# Nanobody variants against a bacterial tRNA methyltransferase

The starting design is a nanobody that lies across helices and adjoining loops of a putative bacterial tRNA (cytidine(34)-2'-O)-methyltransferase, using all three CDRs and part of its framework.

Target sequence: MSDQGFFILPSENKPLSVVLIEPDIPQNTGNIARLCMATNCELVLVRPFGFRLTDAGLQRAGMDYWKLLNPVILNDIDEFFEWSNNKRLFFLSAHGNKCYSTIEYKENDVLVFGSESSGLPLKVLKWAQEHYSLITLPMVQNARCINVSSSVSASVYEALKQIYNW

Starting nanobody: QVQLQESGGGLVQPGGSLRLSCAASGFTFSKSGMYWVRQAPEKGLEWVSTISADGDDTYYKESVKGRFTVSRDNAKNTLYLQMNSLKPEDAAQYYCATRFVDEDGGDTLYRGQGTQVTVSS

Computed backbone of the complex, before any changes:
């Protein structure tokens, strides 16, 4: 095992939480689980899912990591509000009007993402807009939405860059 | 300048009812979602309920569903919590709260000073 610590992230505390609300596509959830394992981020999943946790696509994408990661499973939006009541929240959406990189991220911040098919549920989107916590990744005019696993990767690494002072 | 002032707490027997109120000022109440949270002695802050700015969407902790009702009157800048069928485990300091975007662009919870609810036989 090498002690070459070039670009080795700390592993003693989880720097961020990544929340997927009502994810639809098991492969994306599996890929995000691998990212969270690699970056030591907490993964939180809010039901309902568009797949079973035994789905082959999820198992192929994240099987080796799922047990070790031990993601938090929340049964509905009520449980999400309960879980998040004392946390700083940032909701990623194509509808956001604040650039994701202008945020000054801190340890224990929460990045919240919606489903692949519908984005954030309308009630959650309304809540995020009411609290001005809706952020976005800038895109060219008329672009289609960025894949959720790509959005998670970009947002997590920007936040980690700030938290760890890269 | 944001002020949240809770009232309506008190002593009640198990199975009894209380109605909590929260007077809000210093921000545009009608455009802000609101929370009720509570804290029992030597315990952390516990979420109870959430209500959207227009009052149409309400959310509850599982243990209070069917017993508690959150509501708001935007003309009076007042948030309410109707608590029925109170149990000893509901005894706590109750706070109304909201979230504000901080200087870093994130939202954080801001709460009032609270009102005490005591449930005793």
């Amino acid at each position: 095992m090498s002690d070459q610590g070039f670009f080795i992230l700390p592993s003693e505390n989880k720097p961020l939480s990544v929340v997927l609300i009502e994810p639809d596509i098991p492969q994306n959830t599996g890929n995000i689980a691998r990212l969270c394992m690699a970056t030591n981020c907490e993964l939180v999943l809010v039901r309902p899912f568009g797949f079973r946790l035994t789905d082959a696509g999820l198992q192929r994408a994240g099987m080796d990591y799922w047990k070790l990661l031990n993601p938090v499973i929340l049964n509905d939006i009520d449980e999400f509000f309960e879980w998040s009541n004392n946390k700083r929240l940032f909701f990623l959406s194509a509808h956001g009007n604040k650039c994701y990189s202008t945020i000054e991220y801190k340890e224990n911040d929460v990045l919240v993402f919606g489903s692949e098919s519908s984005g954030l549920p309308l009630k959650v989107l309304k809540w995020a807009q009411e609290h001005y916590s809706l952020i976005t990744l800038p895109m060219v005019q008329n672009a289609r939405c960025i894949n959720v696993s790509s959005s998670v990767s970009a947002s997590v690494y920007e936040a980690l860059k700030q938290i760890y002072n890269w | 300048q944001v002020q949240l002032q809770e009232s309506g707490g008190g002593l009640v027997q198990p199975g009894g009812s209380l109605r909590l109120s929260c007077a809000a000022s210093g921000f545009t109440f009608s455009k802000s979602g609101m929370y009720w949270v509570r804290q029992a002695p030597e315990k952390g802050l516990e979420w109870v309920s959430t209500i959207s700015a227009d009052g149409d969407d309400t959310y509850y902790k599982e243990s209070v569903k069917g017993r508690f009702t959150v509501s708001r009157d935007n003309a009076k800048n007042t948030l309410y919590l109707q608590m029925n069928s109170l149990k000893p485990e509901d005894a706590a300091q109750y706070y109304c709260a909201t979230r504000f975007v901080d200087e870093d662009g994130g939202d954080t919870l801001y709460r009032g000073q609270g009102t005490q609810v005591t449930v005793s036989s």

Numbering is sequential along each chain and follows no antibody scheme. The binder's Tyr35, Trp47, Thr50 and Tyr59 cover a patch around the target's Phe81 and Trp127. Beside it, binder Asp54 and Asp57 pair with target lysines, and binder Lys61 and Lys65 with target acids. CDR3 reaches toward target Arg88 and Tyr132.

Every structure and outcome here is a prediction, with no laboratory measurement behind it. Each mutant is compared with the incumbent, the best design so far.

## 1. R99F

R99F in CDR3 makes the nanobody far less likely to bind, by the model. Arg99 hydrogen-bonds to the backbone of target Ser84, Asn85 and Lys87 and rests against Leu89 and His131. A phenyl ring cannot donate those bonds, which may be why the mutant has no reliable placement.

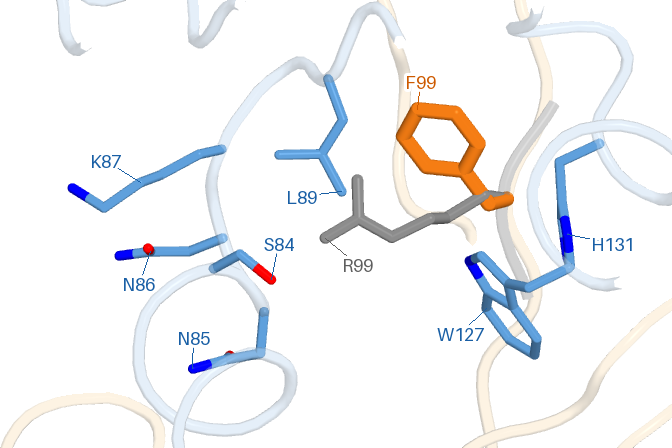
R99F overlaid on the earlier pose, with the old side chain gray, the new one orange and target residues, including Ser84, Asn85 and Lys87, blue. Here and below, any dashes link polar atoms that lie close in one sampled model; the text follows the consensus of the predictions, so the two can differ.

## 2. S32D

The calculation strongly disfavors S32D in CDR1. Ser32 only grazes target Glu130, and with aspartate the model cannot dock the binder confidently. Repulsion between neighboring carboxylates is a plausible cause.

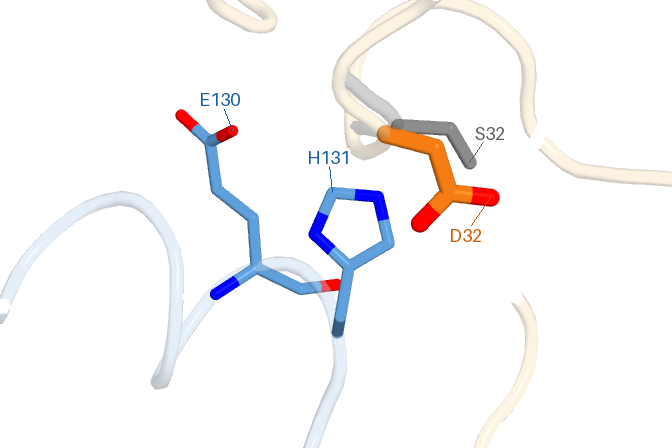
S32D overlaid on the earlier pose, beside target Glu130 and His131.

## 3. I51H

I51H in CDR2 is predicted to be very harmful. Ile51 hardly reaches target Trp127, so direct contacts do not explain why the pose becomes uncertain. The isoleucine may instead support the loop's own fold.

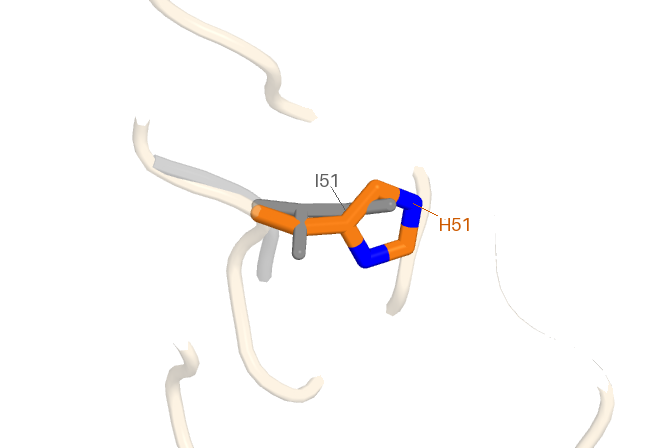
I51H overlaid on the earlier pose, with no target residue near enough to draw.

## 4. K31S/D107S

With K31S/D107S, the modelled interaction gets weaker. Lys31 in CDR1 merely brushes target Glu130, whereas Asp107 in CDR3 hydrogen-bonds to the backbone of target Leu89. Serine may be too short for that bond, but the pose is unreliable and the two effects cannot be separated.

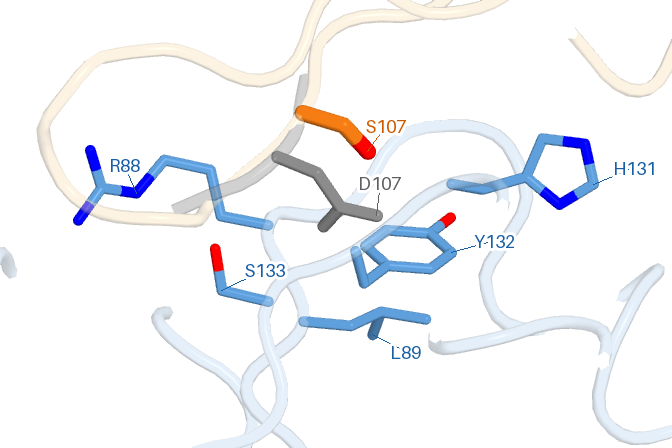
D107S near target Arg88, Leu89 and Tyr132.

## 5. Y35F/A53V

Y35F/A53V is heavily disfavored by the calculation. Tyr35 in CDR1 lies against target Phe81 and Trp127, while Ala53 in CDR2 touches target Glu130 and bonds to it through its own backbone. No convincing complex emerges, and the lost hydroxyl, the added bulk or both could be responsible.

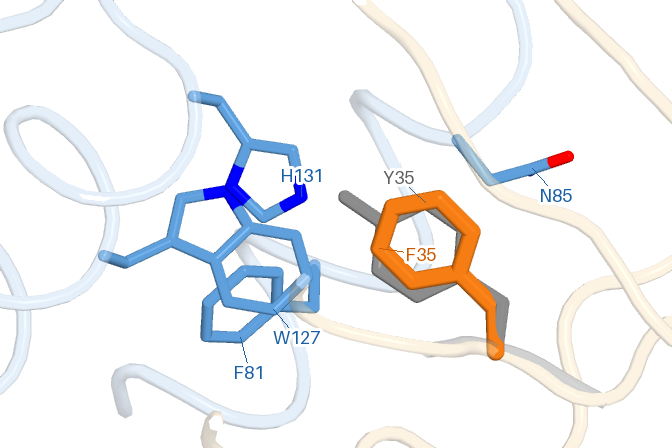
Y35F overlaid on the earlier pose, among target Phe81, Asn85, Trp127 and His131.

## 6. V101I/D102Q

V101I/D102Q in CDR3 strengthens the modelled interaction and becomes the incumbent. Ile101 keeps valine's contact with target Tyr132, adds Phe90 and Ser133, and forms a backbone hydrogen bond with His131. Gln102 gives up aspartate's salt bridge to target Arg88 and only skims Lys98.

Binder Asp107 now pairs with that arginine, while binder Arg99 loses its bond to target Lys87. This comparison alone cannot assign the gain to either mutation.

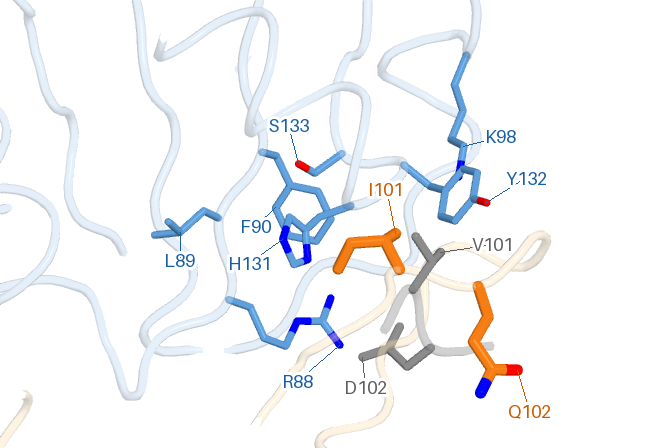
V101I/D102Q with target Arg88, Phe90, Lys98 and Tyr132.

## 7. I101V

I101V is far more likely to bind, by the model, and is carried forward. Valine retains isoleucine's target contacts and adds Lys98. Binder Gly105 gains a backbone bond with target Glu104, although the bridge from binder Asp107 to target Arg88 and some framework contacts with target Asp78 disappear. The smaller side chain may let CDR3 settle better.

The incumbent now differs from the start only by D102Q, which isolates that mutation as helpful in the predictions.

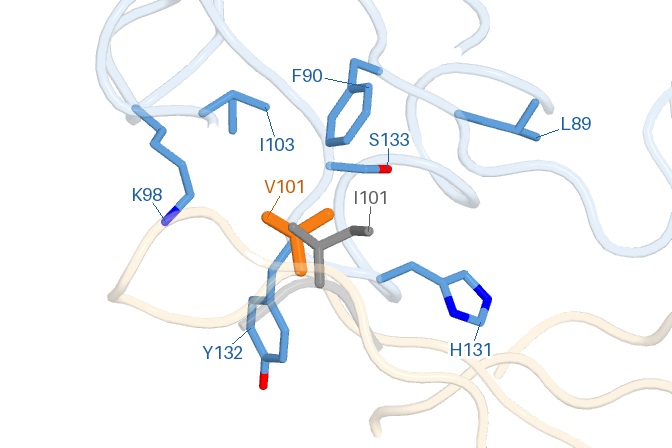
I101V among target Phe90, Lys98, His131 and Tyr132.

## 8. D104G

D104G in CDR3 is predicted to be harmful. In this incumbent Asp104 sits near the like-charged target Glu104, and glycine makes only faint contact with that residue and Thr102. Removing a repulsion ought to help, so the contacts do not explain the result. Extra loop flexibility may be the cost.

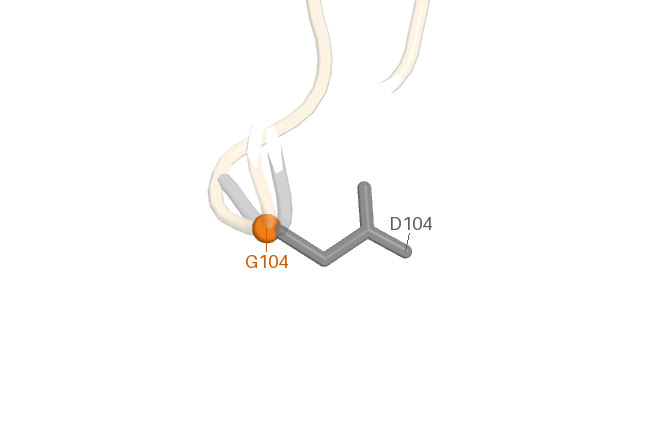
D104G, with no target residue close enough to show.

## 9. S32L

The calculation favors S32L, which joins D102Q in the incumbent. Where serine scarcely meets target Glu130, leucine packs against His131, and the backbone of binder Gly33 switches its hydrogen bond from Glu130 to His131 as well. Contacts with target Phe81 and Asp78 are gained, while some CDR3 packing on Phe90 and Tyr132 is lost. A nonpolar side chain appears to suit the histidine ring.

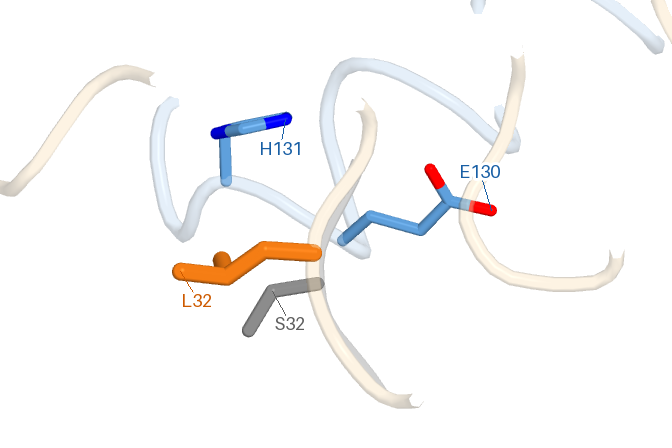
S32L beside target Glu130 and His131.

## 10. A53Y/D104N

The modelled interaction gets much weaker with A53Y/D104N. Ala53 sits against target Glu130, and in the present incumbent Asp104 forms salt bridges with target Arg88 and Lys106 and a backbone bond with Glu104. Tyrosine could crowd CDR2 and asparagine removes a charge, but the mutant lacks a trustworthy pose and neither change is isolated.

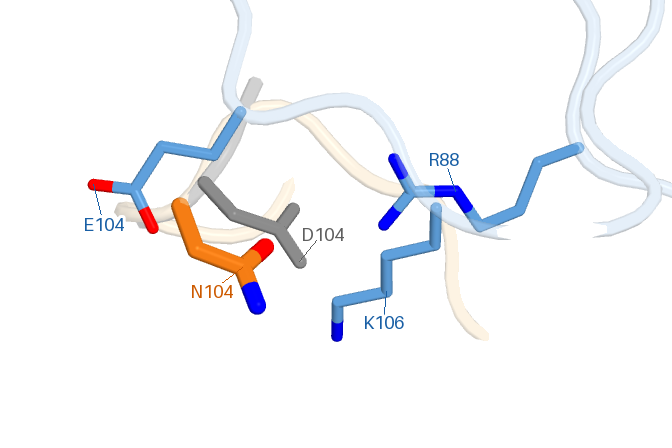
D104N overlaid on the earlier pose, near target Arg88, Glu104 and Lys106.

## 11. D107S

D107S on its own leaves the nanobody less likely to bind, by the model. Aspartate's hydrogen bond to the backbone of target Leu89 gives way to a serine bond to the His131 backbone and packing on Tyr132. Binder Tyr35 and Arg99 also gain bonds to Tyr132, but contacts with target Phe81, Lys87 and Glu130 are lost. Asp107 may hold the binder in a better register.

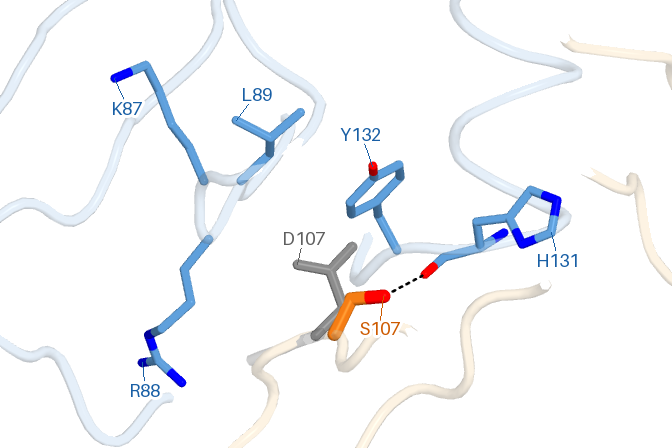
D107S with target Leu89, His131 and Tyr132.

## 12. V101L

V101L is predicted to do considerable harm. Valine rests on target Tyr132, whereas leucine meets Phe90 and Ser133 and makes a backbone bond with His131. Meanwhile binder Leu32 loses its packing on that histidine. Together with the isoleucine comparison, this suggests that the site accommodates valine better than larger aliphatic residues.

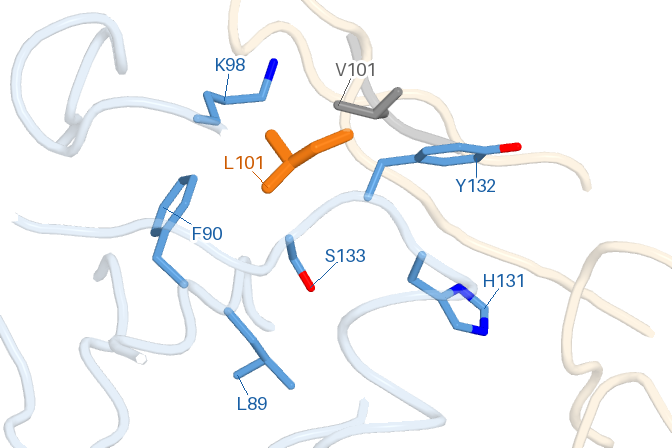
V101L among target Phe90, His131, Tyr132 and Ser133.

## 13. R99Q/D104S

By the model, R99Q/D104S is much less likely to bind. It replaces both the arginine that bonds to the target backbone around Asn85 and the aspartate that pairs with target Arg88 and Lys106, and no dependable pose results. Glutamine may lack the reach and charge needed, though this pair alone cannot show that.

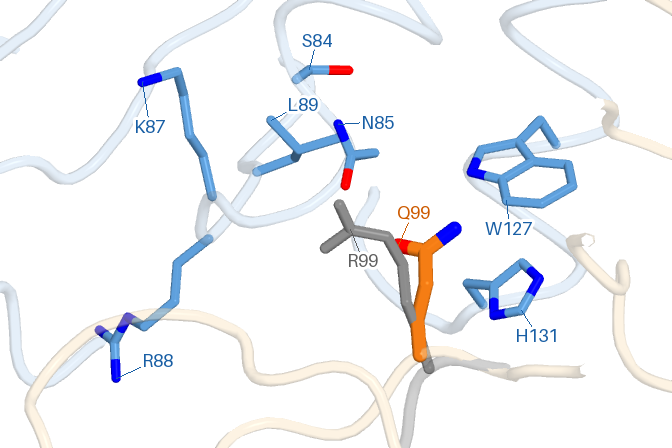
R99Q overlaid on the earlier pose, near target Ser84, Asn85 and Lys87.

## 14. D104Y

D104Y sharply weakens the modelled interaction. Tyrosine cannot reproduce aspartate's salt bridges to target Arg88 and Lys106, and the binder's position becomes uncertain. Its large ring may also fit poorly against this target loop.

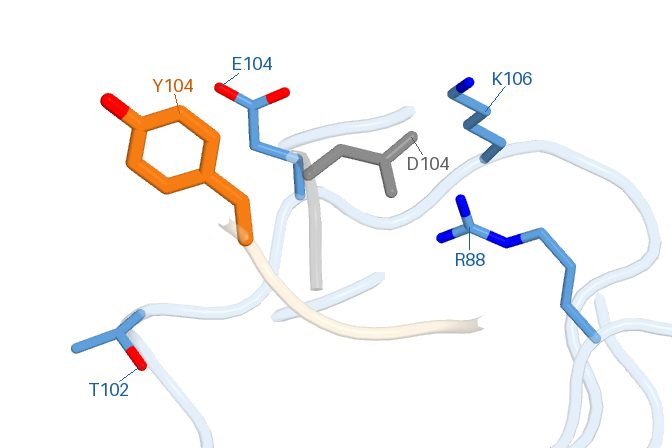
D104Y with target Arg88, Thr102, Glu104 and Lys106.

## 15. D104S

D104S is predicted to be harmless but no improvement, so the incumbent stays. Serine gives up the salt bridges and lightly touches target Thr102 and Glu104. Binder Phe100 and Val101 gain packing, while Tyr35 and Arg99 lose some contacts.

The charge at position 104 therefore seems dispensable, making bulk the likelier problem with tyrosine. The result also points to R99Q as the damaging part of R99Q/D104S.

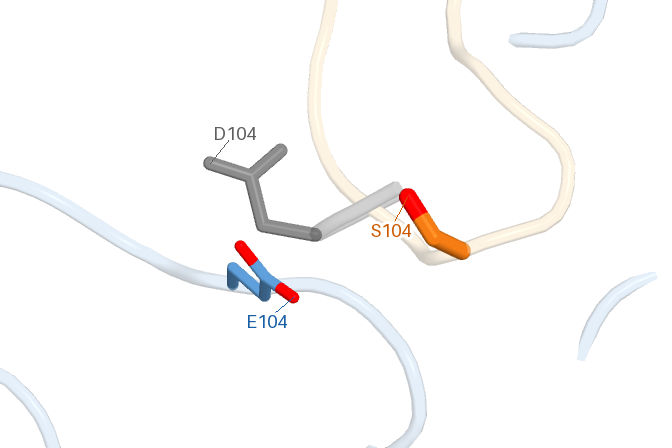
D104S near target Glu104, with the old binder overlaid on the new pose.

## 16. L32H

L32H is disfavored by the calculation. Leucine leans on target His131, but histidine finds no lasting partner, even as binder Arg99 picks up packing on His131. As with serine and aspartate, a more polar residue seems to serve less well here.

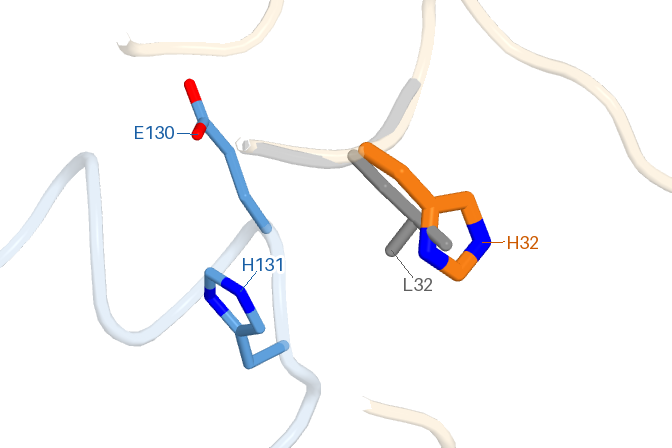
L32H beside target Glu130 and His131.

## The final design and what the target wants

The best design is mutant 9, which carries S32L/D102Q relative to the start. Its interface is confidently predicted, and by the model it is far more likely to bind than the starting nanobody.

Final nanobody: QVQLQESGGGLVQPGGSLRLSCAASGFTFSKLGMYWVRQAPEKGLEWVSTISADGDDTYYKESVKGRFTVSRDNAKNTLYLQMNSLKPEDAAQYYCATRFVQEDGGDTLYRGQGTQVTVSS

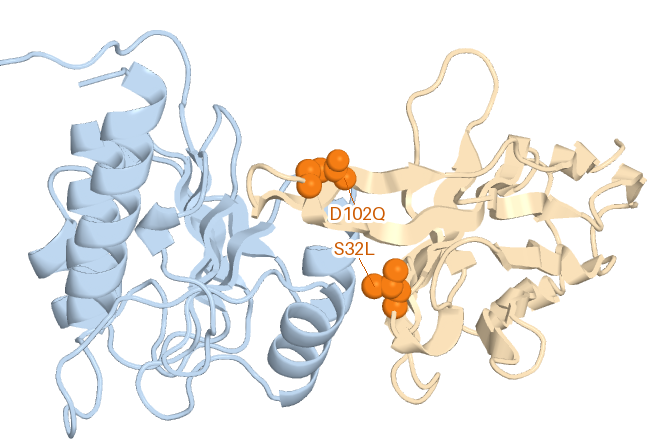
The final complex, with the target pale blue, the binder pale orange and the S32L/D102Q side chains as orange spheres.

The predictions favor a binder that covers the target's Phe81 and Trp127 patch with Tyr35, Trp47, Thr50 and Tyr59. Around it, binder Asp54 and Asp57 face target Lys123 and Lys126, and binder Lys61 and Lys65 face target Glu82 and Asp78. None of these binder residues is mutated alone, so their importance is inferred from contacts.

The clearest predicted preferences lie in CDR1 and CDR3. Position 99 favors arginine, donating hydrogen bonds to the target backbone, and position 107 favors aspartate, bonding to the backbone of target Leu89. Nonpolar leucine suits position 32 against target His131, and compact valine suits position 101 against target Tyr132. Neutral glutamine is preferred to aspartate at 102, while 104 accepts a small polar residue, either aspartate or serine.

The calculations argue against replacing Arg99, putting histidine at 51, placing an acid at 32, enlarging 101, or using glycine or tyrosine at 104. Y35F/A53V and A53Y/D104N are disfavored as pairs, so keeping Tyr35 and Ala53 is the cautious choice.